The target was the protein moxZ from Paracoccus.

Target sequence: MAPADAAPDWLEVEDPRTPEAFLAGASGLPAAQLAPSLATLTAHYRESPRMIANRVLQLWREYPDVSLDRMMADLVPPADAPQQSLGPVAQQYRVLRDRGADHAEALAGARGGAGR

Starting antibody Fv, numbered sequentially along each chain: VH: EVQLQQSGPELVQPGASVKISCKTSGYTLTARYIHWVKQSHGKSLEWIGGINTRSGSVSYKQSFKDKATLTVDKSSSTAYMELNSLTSEDSAVYYCATGNYRYWGQGTLVTVSA VL: DILLTQSPAILSVSPGERVSFSCRASQSIDDDLHWFQQRINGSPRLLIEYASILVSGIPSRFSGSGSGTDFTLTINSVESEDIADYYCQQSYTRHGTFGSGTKLEIK

The two are predicted to dock like this:
Amino acid sequence: MAPADAAPDWLEVEDPRTPEAFLAGASGLPAAQLAPSLATLTAHYRESPRMIANRVLQLWREYPDVSLDRMMADLVPPADAPQQSLGPVAQQYRVLRDRGADHAEALAGARGGAGR
Amino acid sequence: EVQLQQSGPELVQPGASVKISCKTSGYTLTARYIHWVKQSHGKSLEWIGGINTRSGSVSYKQSFKDKATLTVDKSSSTAYMELNSLTSEDSAVYYCATGNYRYWGQGTLVTVSA
Amino acid sequence: DILLTQSPAILSVSPGERVSFSCRASQSIDDDLHWFQQRINGSPRLLIEYASILVSGIPSRFSGSGSGTDFTLTINSVESEDIADYYCQQSYTRHGTFGSGTKLEIK
């Protein structure tokens, strides 16, 4: 039986959990393993750590080809990329996957964004 | 090309239930999230809930937890929303949309007659 | 709940004019604000995502700006096909609040 209100895949504004604890609970990976990856993404993207955690978890649930921490590492943009938001990057990844790209192909197109 | 085709309009009596379908094409339902949105006549859009089509996980706006039930049939690429115990307050157009809101169904008019 | 207040409720302009739509959030939502168009008898259509990113296929006369609490959708030269209702929507929370809408009329 699939529960109607299964544990949410979204960290709300009022939730007391840290983003890394949220990701750890959702993925089964240790928070200590996820924290550096989250910090790196937060340094490169405009969103708060909460929103980055939500966006990466959502994307990973849709495309679990690799582990969550590998997905997070793969989403780090090139060093010369302009400052951007993760949301649009994740959306481009989805578009490419819908067109038949594999994980690596979709990442290359999405991380390149408008600048690539 | 992604398309979401919804079932046709419903005219129902108070207390009845309806089940609205949202059939997808060009969109891999097993990997996607589907939103359901209500629009009462002349009013704004109100999120009802969404379903992660891979896991079956559902989320509802609190006011819809006892009103709506979201399901998915992966074999037919169709998402469903059932509305129960209908009242005139439930008369509205109901939309399904992809998780990124880029594709929307055409809407399903539900009219609950007195 | 995050409230999105759109103003004005109705904009009435002539073809070719520049118009701006306002959306104000009750708390900061970073850039998680999106703009939709809905023509009469039509489904909502995404125009701008993440405050300022024009969706592929949307005419370049549409643009968006803002962050935090104050957001603007702009049409730099209104065409008759732009007659529609316009909604903002936030994705900062799971239940994505929509604004009350602004109706665009052409004189």

All structures and effects below were computed from predictions of the binding interface, not measured.

The first mutant combined heavy-chain V58T + light-chain Y50V + light-chain T93E. Y50 had packed against target R55, G87 and P88, whereas V58 only grazed target P3, and T93 target W10, E12 and V13. Predicted binding fell sharply. No reliable pose emerged; loss of the aromatic packing was a plausible cause, but the mutations were not separated.

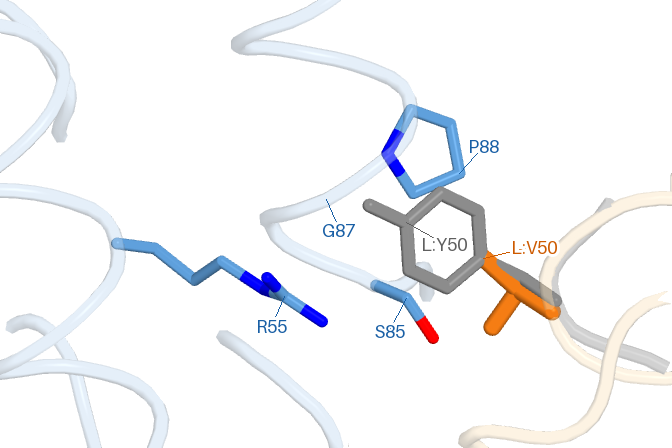
Light-chain Y50V laid onto the earlier pose, with the old side chain in gray, the new one in orange and target R55, S85, G87 and P88 in blue. Here and below, any dashes link polar atoms that lie close in one sampled model; the description keeps to bonds found in a majority of the models.

Light-chain D32V replaced an aspartate that formed a salt bridge with target R55. This variant lost much of its predicted affinity and could not be placed confidently. Valine cannot pair with an arginine, which suggested that the salt bridge anchored the complex.

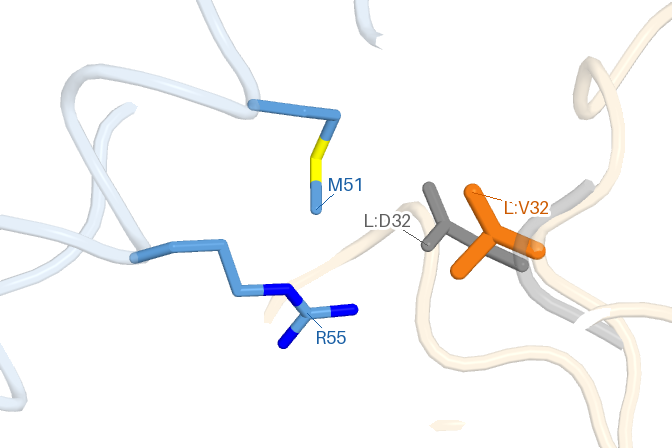
Light-chain D32V laid onto the earlier pose, beside target M51 and R55.

Light-chain Y92L + T93S altered the lightly contacting T93 and a tyrosine that lay against target V13, R50 and M51, its backbone hydrogen-bonded to R50. Our calculations indicated that the pair disfavored complex formation. The pose was uncertain, but leucine may have covered this patch less well than a broad ring.

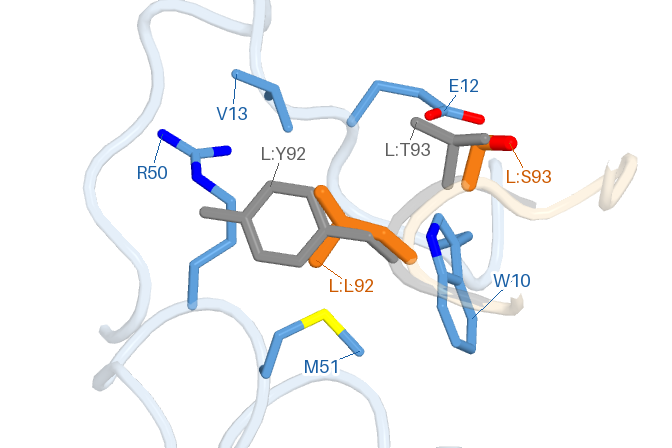
Light-chain Y92L + T93S with target W10, E12, V13, R50 and M51.

Light-chain T93V + R94K changed the same threonine and an arginine resting on target W10. Modelled engagement of the target waned greatly, leaving no dependable pose. Lysine lacks the flat guanidinium group that can stack on tryptophan, and valine lacks threonine's hydroxyl; either might have mattered.

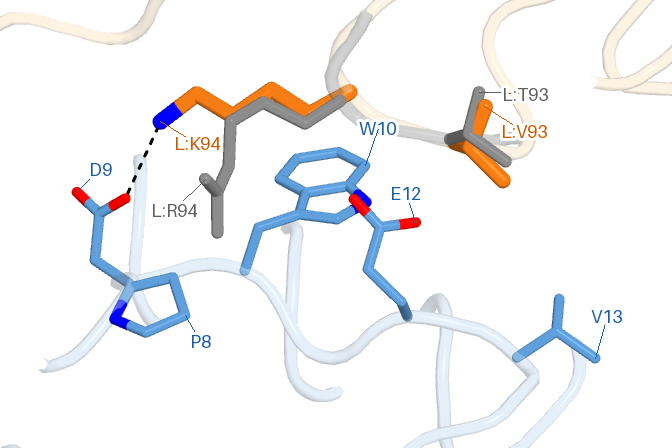
Light-chain T93V + R94K near target D9, W10, E12 and V13.

The next mutant was heavy-chain R54F + light-chain Y92F + light-chain H95P. R54 had hydrogen-bonded to the backbone of target R61, Y92 had covered target V13, R50 and M51, and H95 had no consistent partner. Computed binding dropped steeply, and no placement was trustworthy. Phenylalanine could not supply the arginine's hydrogen bond, and proline may have distorted the light-chain CDR3 loop.

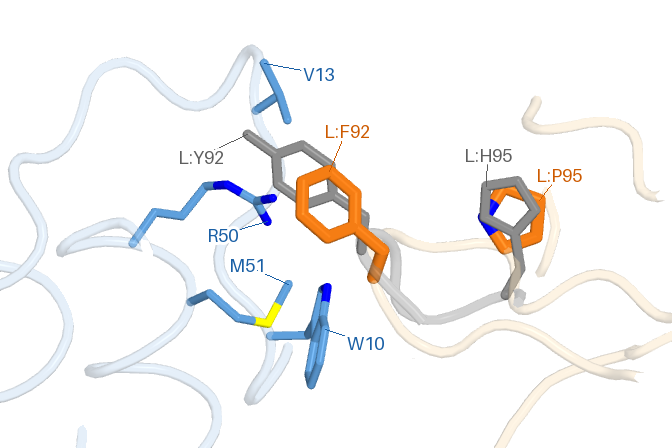
Light-chain Y92F + H95P with target W10, V13, R50 and M51.

Light-chain D32P + Y92F changed both the salt-bridge partner of target R55 and the tyrosine on target V13, R50 and M51. The variant lost predicted affinity. Its contacts could not be assigned, although removal of the carboxylate offered a likely explanation consistent with D32V.

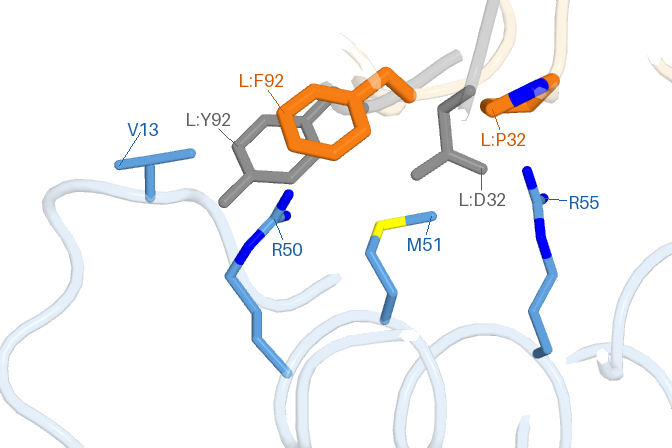
Light-chain D32P + Y92F with target V13, R50, M51 and R55.

Light-chain T93H changed only the threonine that brushed target W10, E12 and V13. Calculations indicated that it strongly disfavored complex formation, and no convincing pose was found. The threonine's faint contacts did not explain so large an effect; the site may have had little room for a ring.

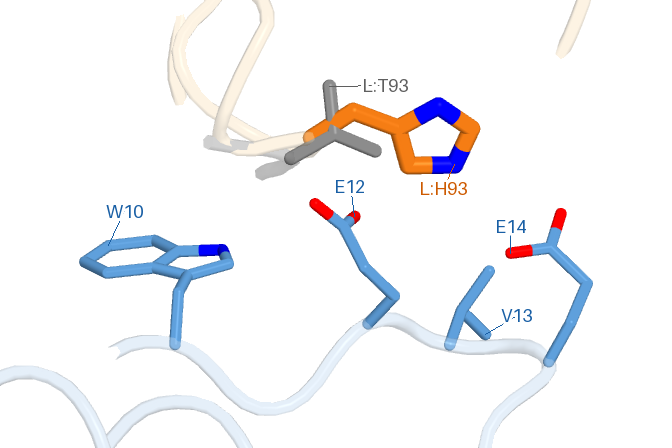
Light-chain T93H beside target W10, E12, V13 and E14.

Light-chain D32F + S91D replaced two partners of target R55, which D32 held by a salt bridge and S91 by a hydrogen bond. Predicted engagement waned, and the binding geometry was unresolved. A carboxylate at position 91 apparently could not stand in for the one at 32, at least alongside a bulky phenylalanine.

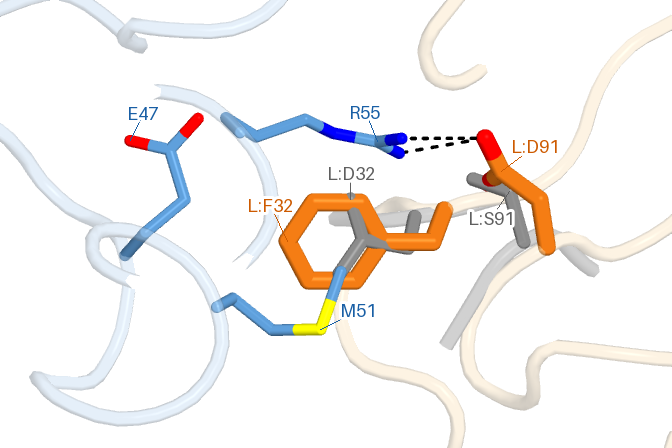
Light-chain D32F + S91D near target E47, M51 and R55.

Light-chain D32L exchanged the aspartate paired with target R55 for a nonpolar residue of similar shape. Expected binding went down markedly, with no reliable pose. This implied that the position depended on charge rather than shape alone.

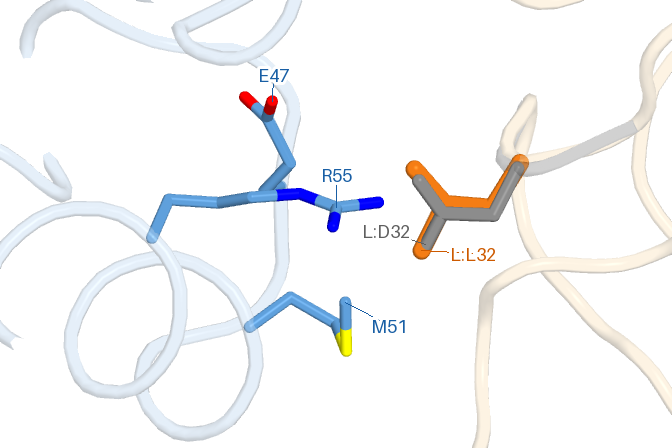
Light-chain D32L laid onto the earlier pose, with target E47, M51 and R55.

Heavy-chain G99N added a side chain to a CDR3 position that had no stable contact with the target. The variant gained predicted affinity and replaced the starting design as the running best. N99 packed against target E62 and hydrogen-bonded to it. The amide probably helped by offering a donor to a carboxylate that glycine had left unengaged.

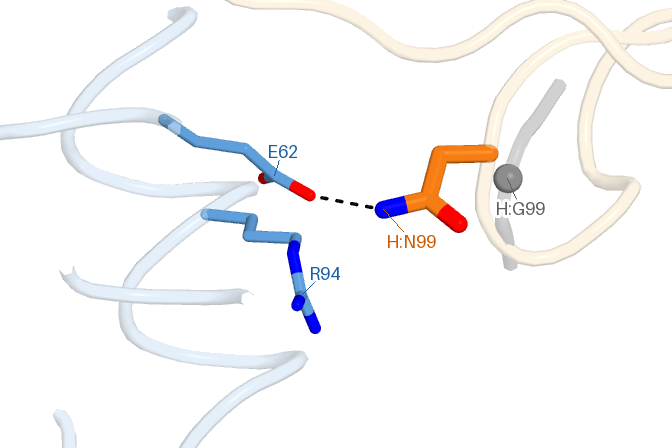
Heavy-chain G99N with target E62 and R94.

Light-chain D32E + R94N was made on this background. D32 paired with target R55, while R94 formed a salt bridge with target D9, lay on W10 and bonded through its backbone to E12. Our calculations indicated that the pair was roughly neutral toward complex formation, and it was not retained. E32 kept the salt bridge and reached target M51, but approached the like-charged target E47. N94 preserved the contacts with target W10 and E12 but not D9. Either acid thus seemed workable at position 32, though gains and losses may have cancelled.

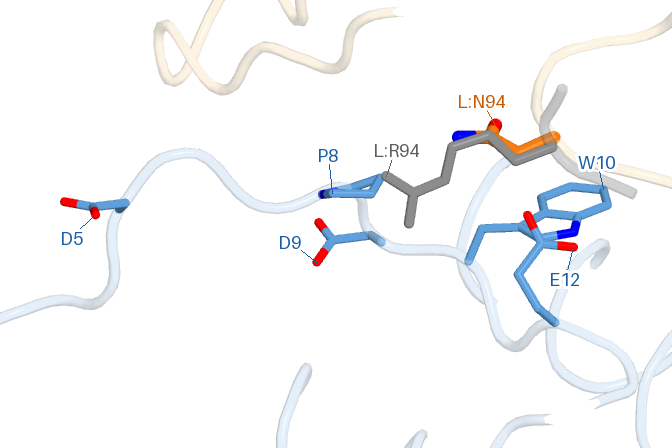
Light-chain R94N near target D9, W10 and E12.

In heavy-chain S59L + light-chain Y50W + light-chain S91E, three side chains were enlarged. Y50 had packed against target G87 and P88; S59 had only skimmed target D5, and S91 target W10, M51 and R55. Predicted binding went down. W50 kept the same packing, E91 remained marginal and L59 found no lasting partner, so the contacts did not explain the decline.

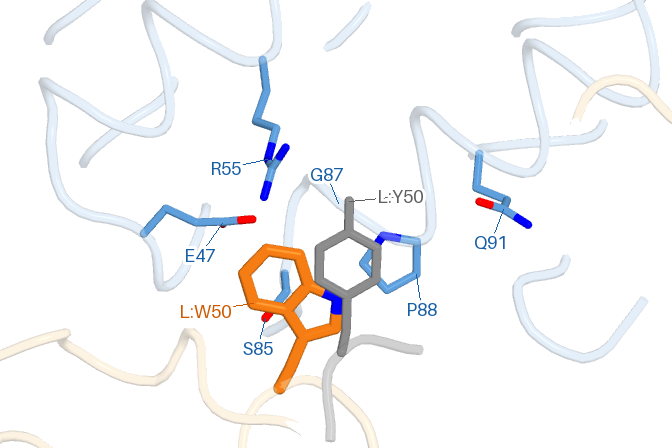
Light-chain Y50W with target R55, G87, P88 and Q91.

Light-chain S91T added a methyl group to the serine loosely adjoining target W10, M51 and R55. The variant kept about the same predicted affinity and was not carried forward. T91 grazed only target W10 and M51, and light-chain D31 came near the like-charged target E47. The position appeared to tolerate another small, neutral residue.

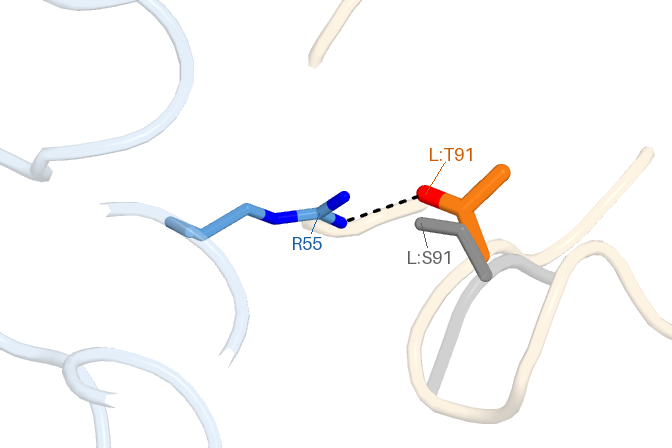
Light-chain S91T beside target R55.

Heavy-chain N52Y + light-chain T93S changed two residues with faint contacts, N52 to target R61 and T93 to target W10 and E12. Calculations indicated that the pair favored complex formation, and both mutations joined G99N in the running best. In a shifted pose, Y52 packed against target R61 and E62, and heavy-chain Y33 also met E62. S93 merely brushed target W10, and light-chain R94 lost its backbone bond to target E12. A ring lying along long charged side chains plausibly explained the gain, but neither mutation was tested alone.

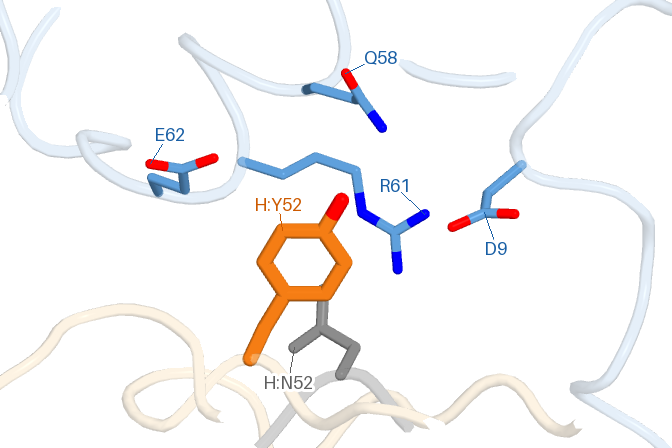
Heavy-chain N52Y with target D9, Q58, R61 and E62.

Heavy-chain L29Y + heavy-chain Y52R + light-chain Y92M followed. Y52 had rested on target R61 and E62, L29 had grazed target R97 and G100, and Y92 in this pose only skirted target W10, R50 and M51. Modelled engagement waned severely. Y29 packed against target Y63, R97 and D98, and M92 against target M51. R52 formed a salt bridge with target D9 but sat against the positive target R61. The pose moved, and heavy-chain Y33 and N99 no longer packed against target E62. Repulsion and this lost packing may have outweighed the new contacts.

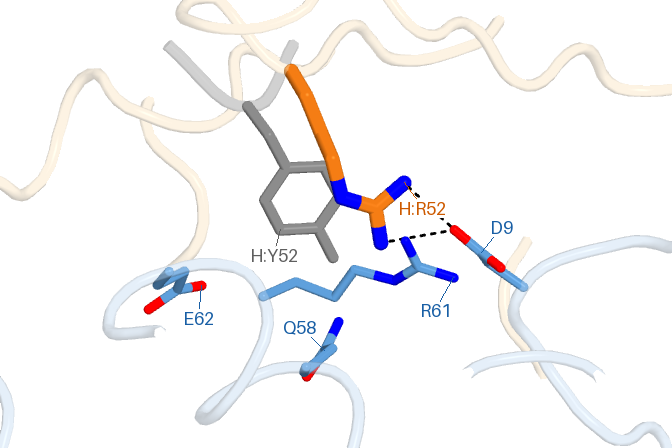
Heavy-chain Y52R near target D9, Q58, R61 and E62.

Heavy-chain Y52R + N99S + R102P changed the same tyrosine, the asparagine that bonded to target E62 and packed against target E62 and R94, and an arginine just reaching target V95. Predicted binding fell by a wide margin. R52 again paired with target D9 while lying close to R61, S99 kept the hydrogen bond without the packing, and P102 grazed target Q91. The shifted pose restored light-chain Y92 contacts with target V13 and R50 but took heavy-chain Y33 off target E62. Both Y52R mutants pointed to a charge conflict with target R61, although neither isolated it.

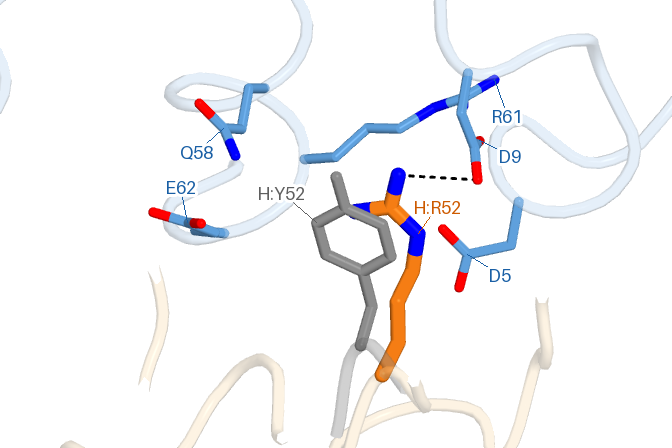
Heavy-chain Y52R with target D5, D9, Q58, R61 and E62.

Light-chain D32R reversed the charge of the residue bridging to target R55. The variant suffered a large loss of predicted affinity and had no credible pose. Attraction had presumably become repulsion, in keeping with the decline of every mutant that lacked an acid here.

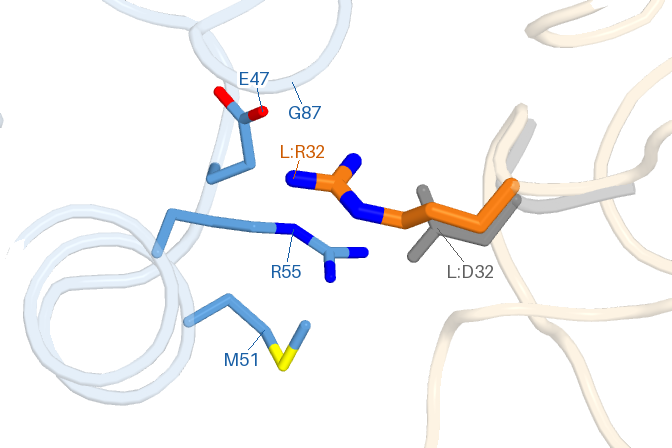
Light-chain D32R laid onto the earlier pose, with target E47, M51, R55 and G87.

Heavy-chain A31G + light-chain D30E + light-chain S91G changed two residues without regular target contacts, A31 and D30, and a serine whose backbone now hydrogen-bonded to target R55. Our calculations indicated that the combination favored complex formation, and it became the running best. E30 hydrogen-bonded to the backbone and side chain of target S48, while G31 lightly touched target R61 and E62, and G91 target W10 and M51. As the pose shifted, heavy-chain Y33 met target Q58, heavy-chain S55 met target D5, and heavy-chain Y52 bonded to the backbone of target R61. Heavy-chain R32 and Y52 gave up packing against target E62, and R32 moved away from the like-charged target R97. Glutamate's longer reach and the room left by the glycines could each have contributed.

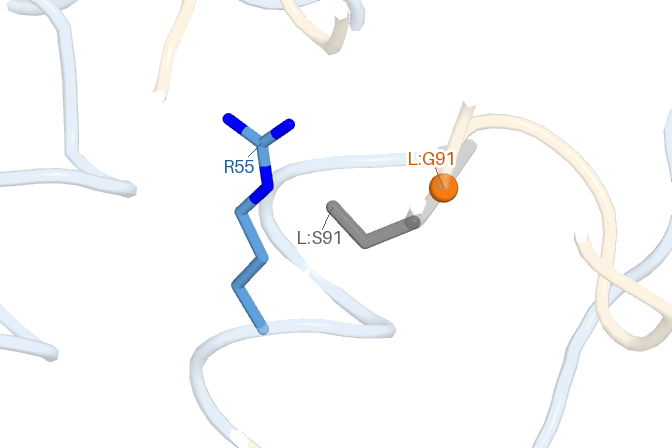
Light-chain S91G beside target R55.

The best design overall carried heavy-chain A31G + N52Y + G99N and light-chain D30E + S91G + T93S. It was predicted to bind far better than the starting design, with a confidently modelled interface.

Final sequence: VH: EVQLQQSGPELVQPGASVKISCKTSGYTLTGRYIHWVKQSHGKSLEWIGGIYTRSGSVSYKQSFKDKATLTVDKSSSTAYMELNSLTSEDSAVYYCATNNYRYWGQGTLVTVSA VL: DILLTQSPAILSVSPGERVSFSCRASQSIEDDLHWFQQRINGSPRLLIEYASILVSGIPSRFSGSGSGTDFTLTINSVESEDIADYYCQQGYSRHGTFGSGTKLEIK

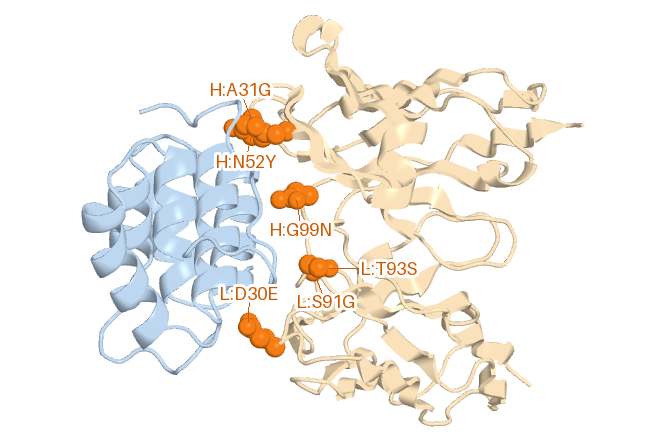
The final complex, with moxZ in pale blue, the Fv in pale orange and side chains that differ from the start as orange spheres.

On the light chain, the predictions favored an acid at position 32 to pair with target R55, which light-chain D31 also bridged in the final model. They were consistent with keeping light-chain Y50 against target R55, G87 and P88, and light-chain Y92 against target V13, R50 and M51, although those tyrosines were only changed alongside other residues. Small, neutral residues suited light-chain positions 91 (glycine, serine or threonine) and 93 (serine or threonine), and glutamate at position 30 reached target S48.

On the heavy chain, the predictions favored neutral hydrogen-bonding side chains facing target Q58, R61 and E62: asparagine at position 99, the only gain traced to a single mutation, and tyrosine at 52. They argued against nonpolar or positive residues at light-chain 32 and histidine at light-chain 93 and, less directly, against an acid at light-chain 91 or an arginine at heavy-chain 52, next to target R61.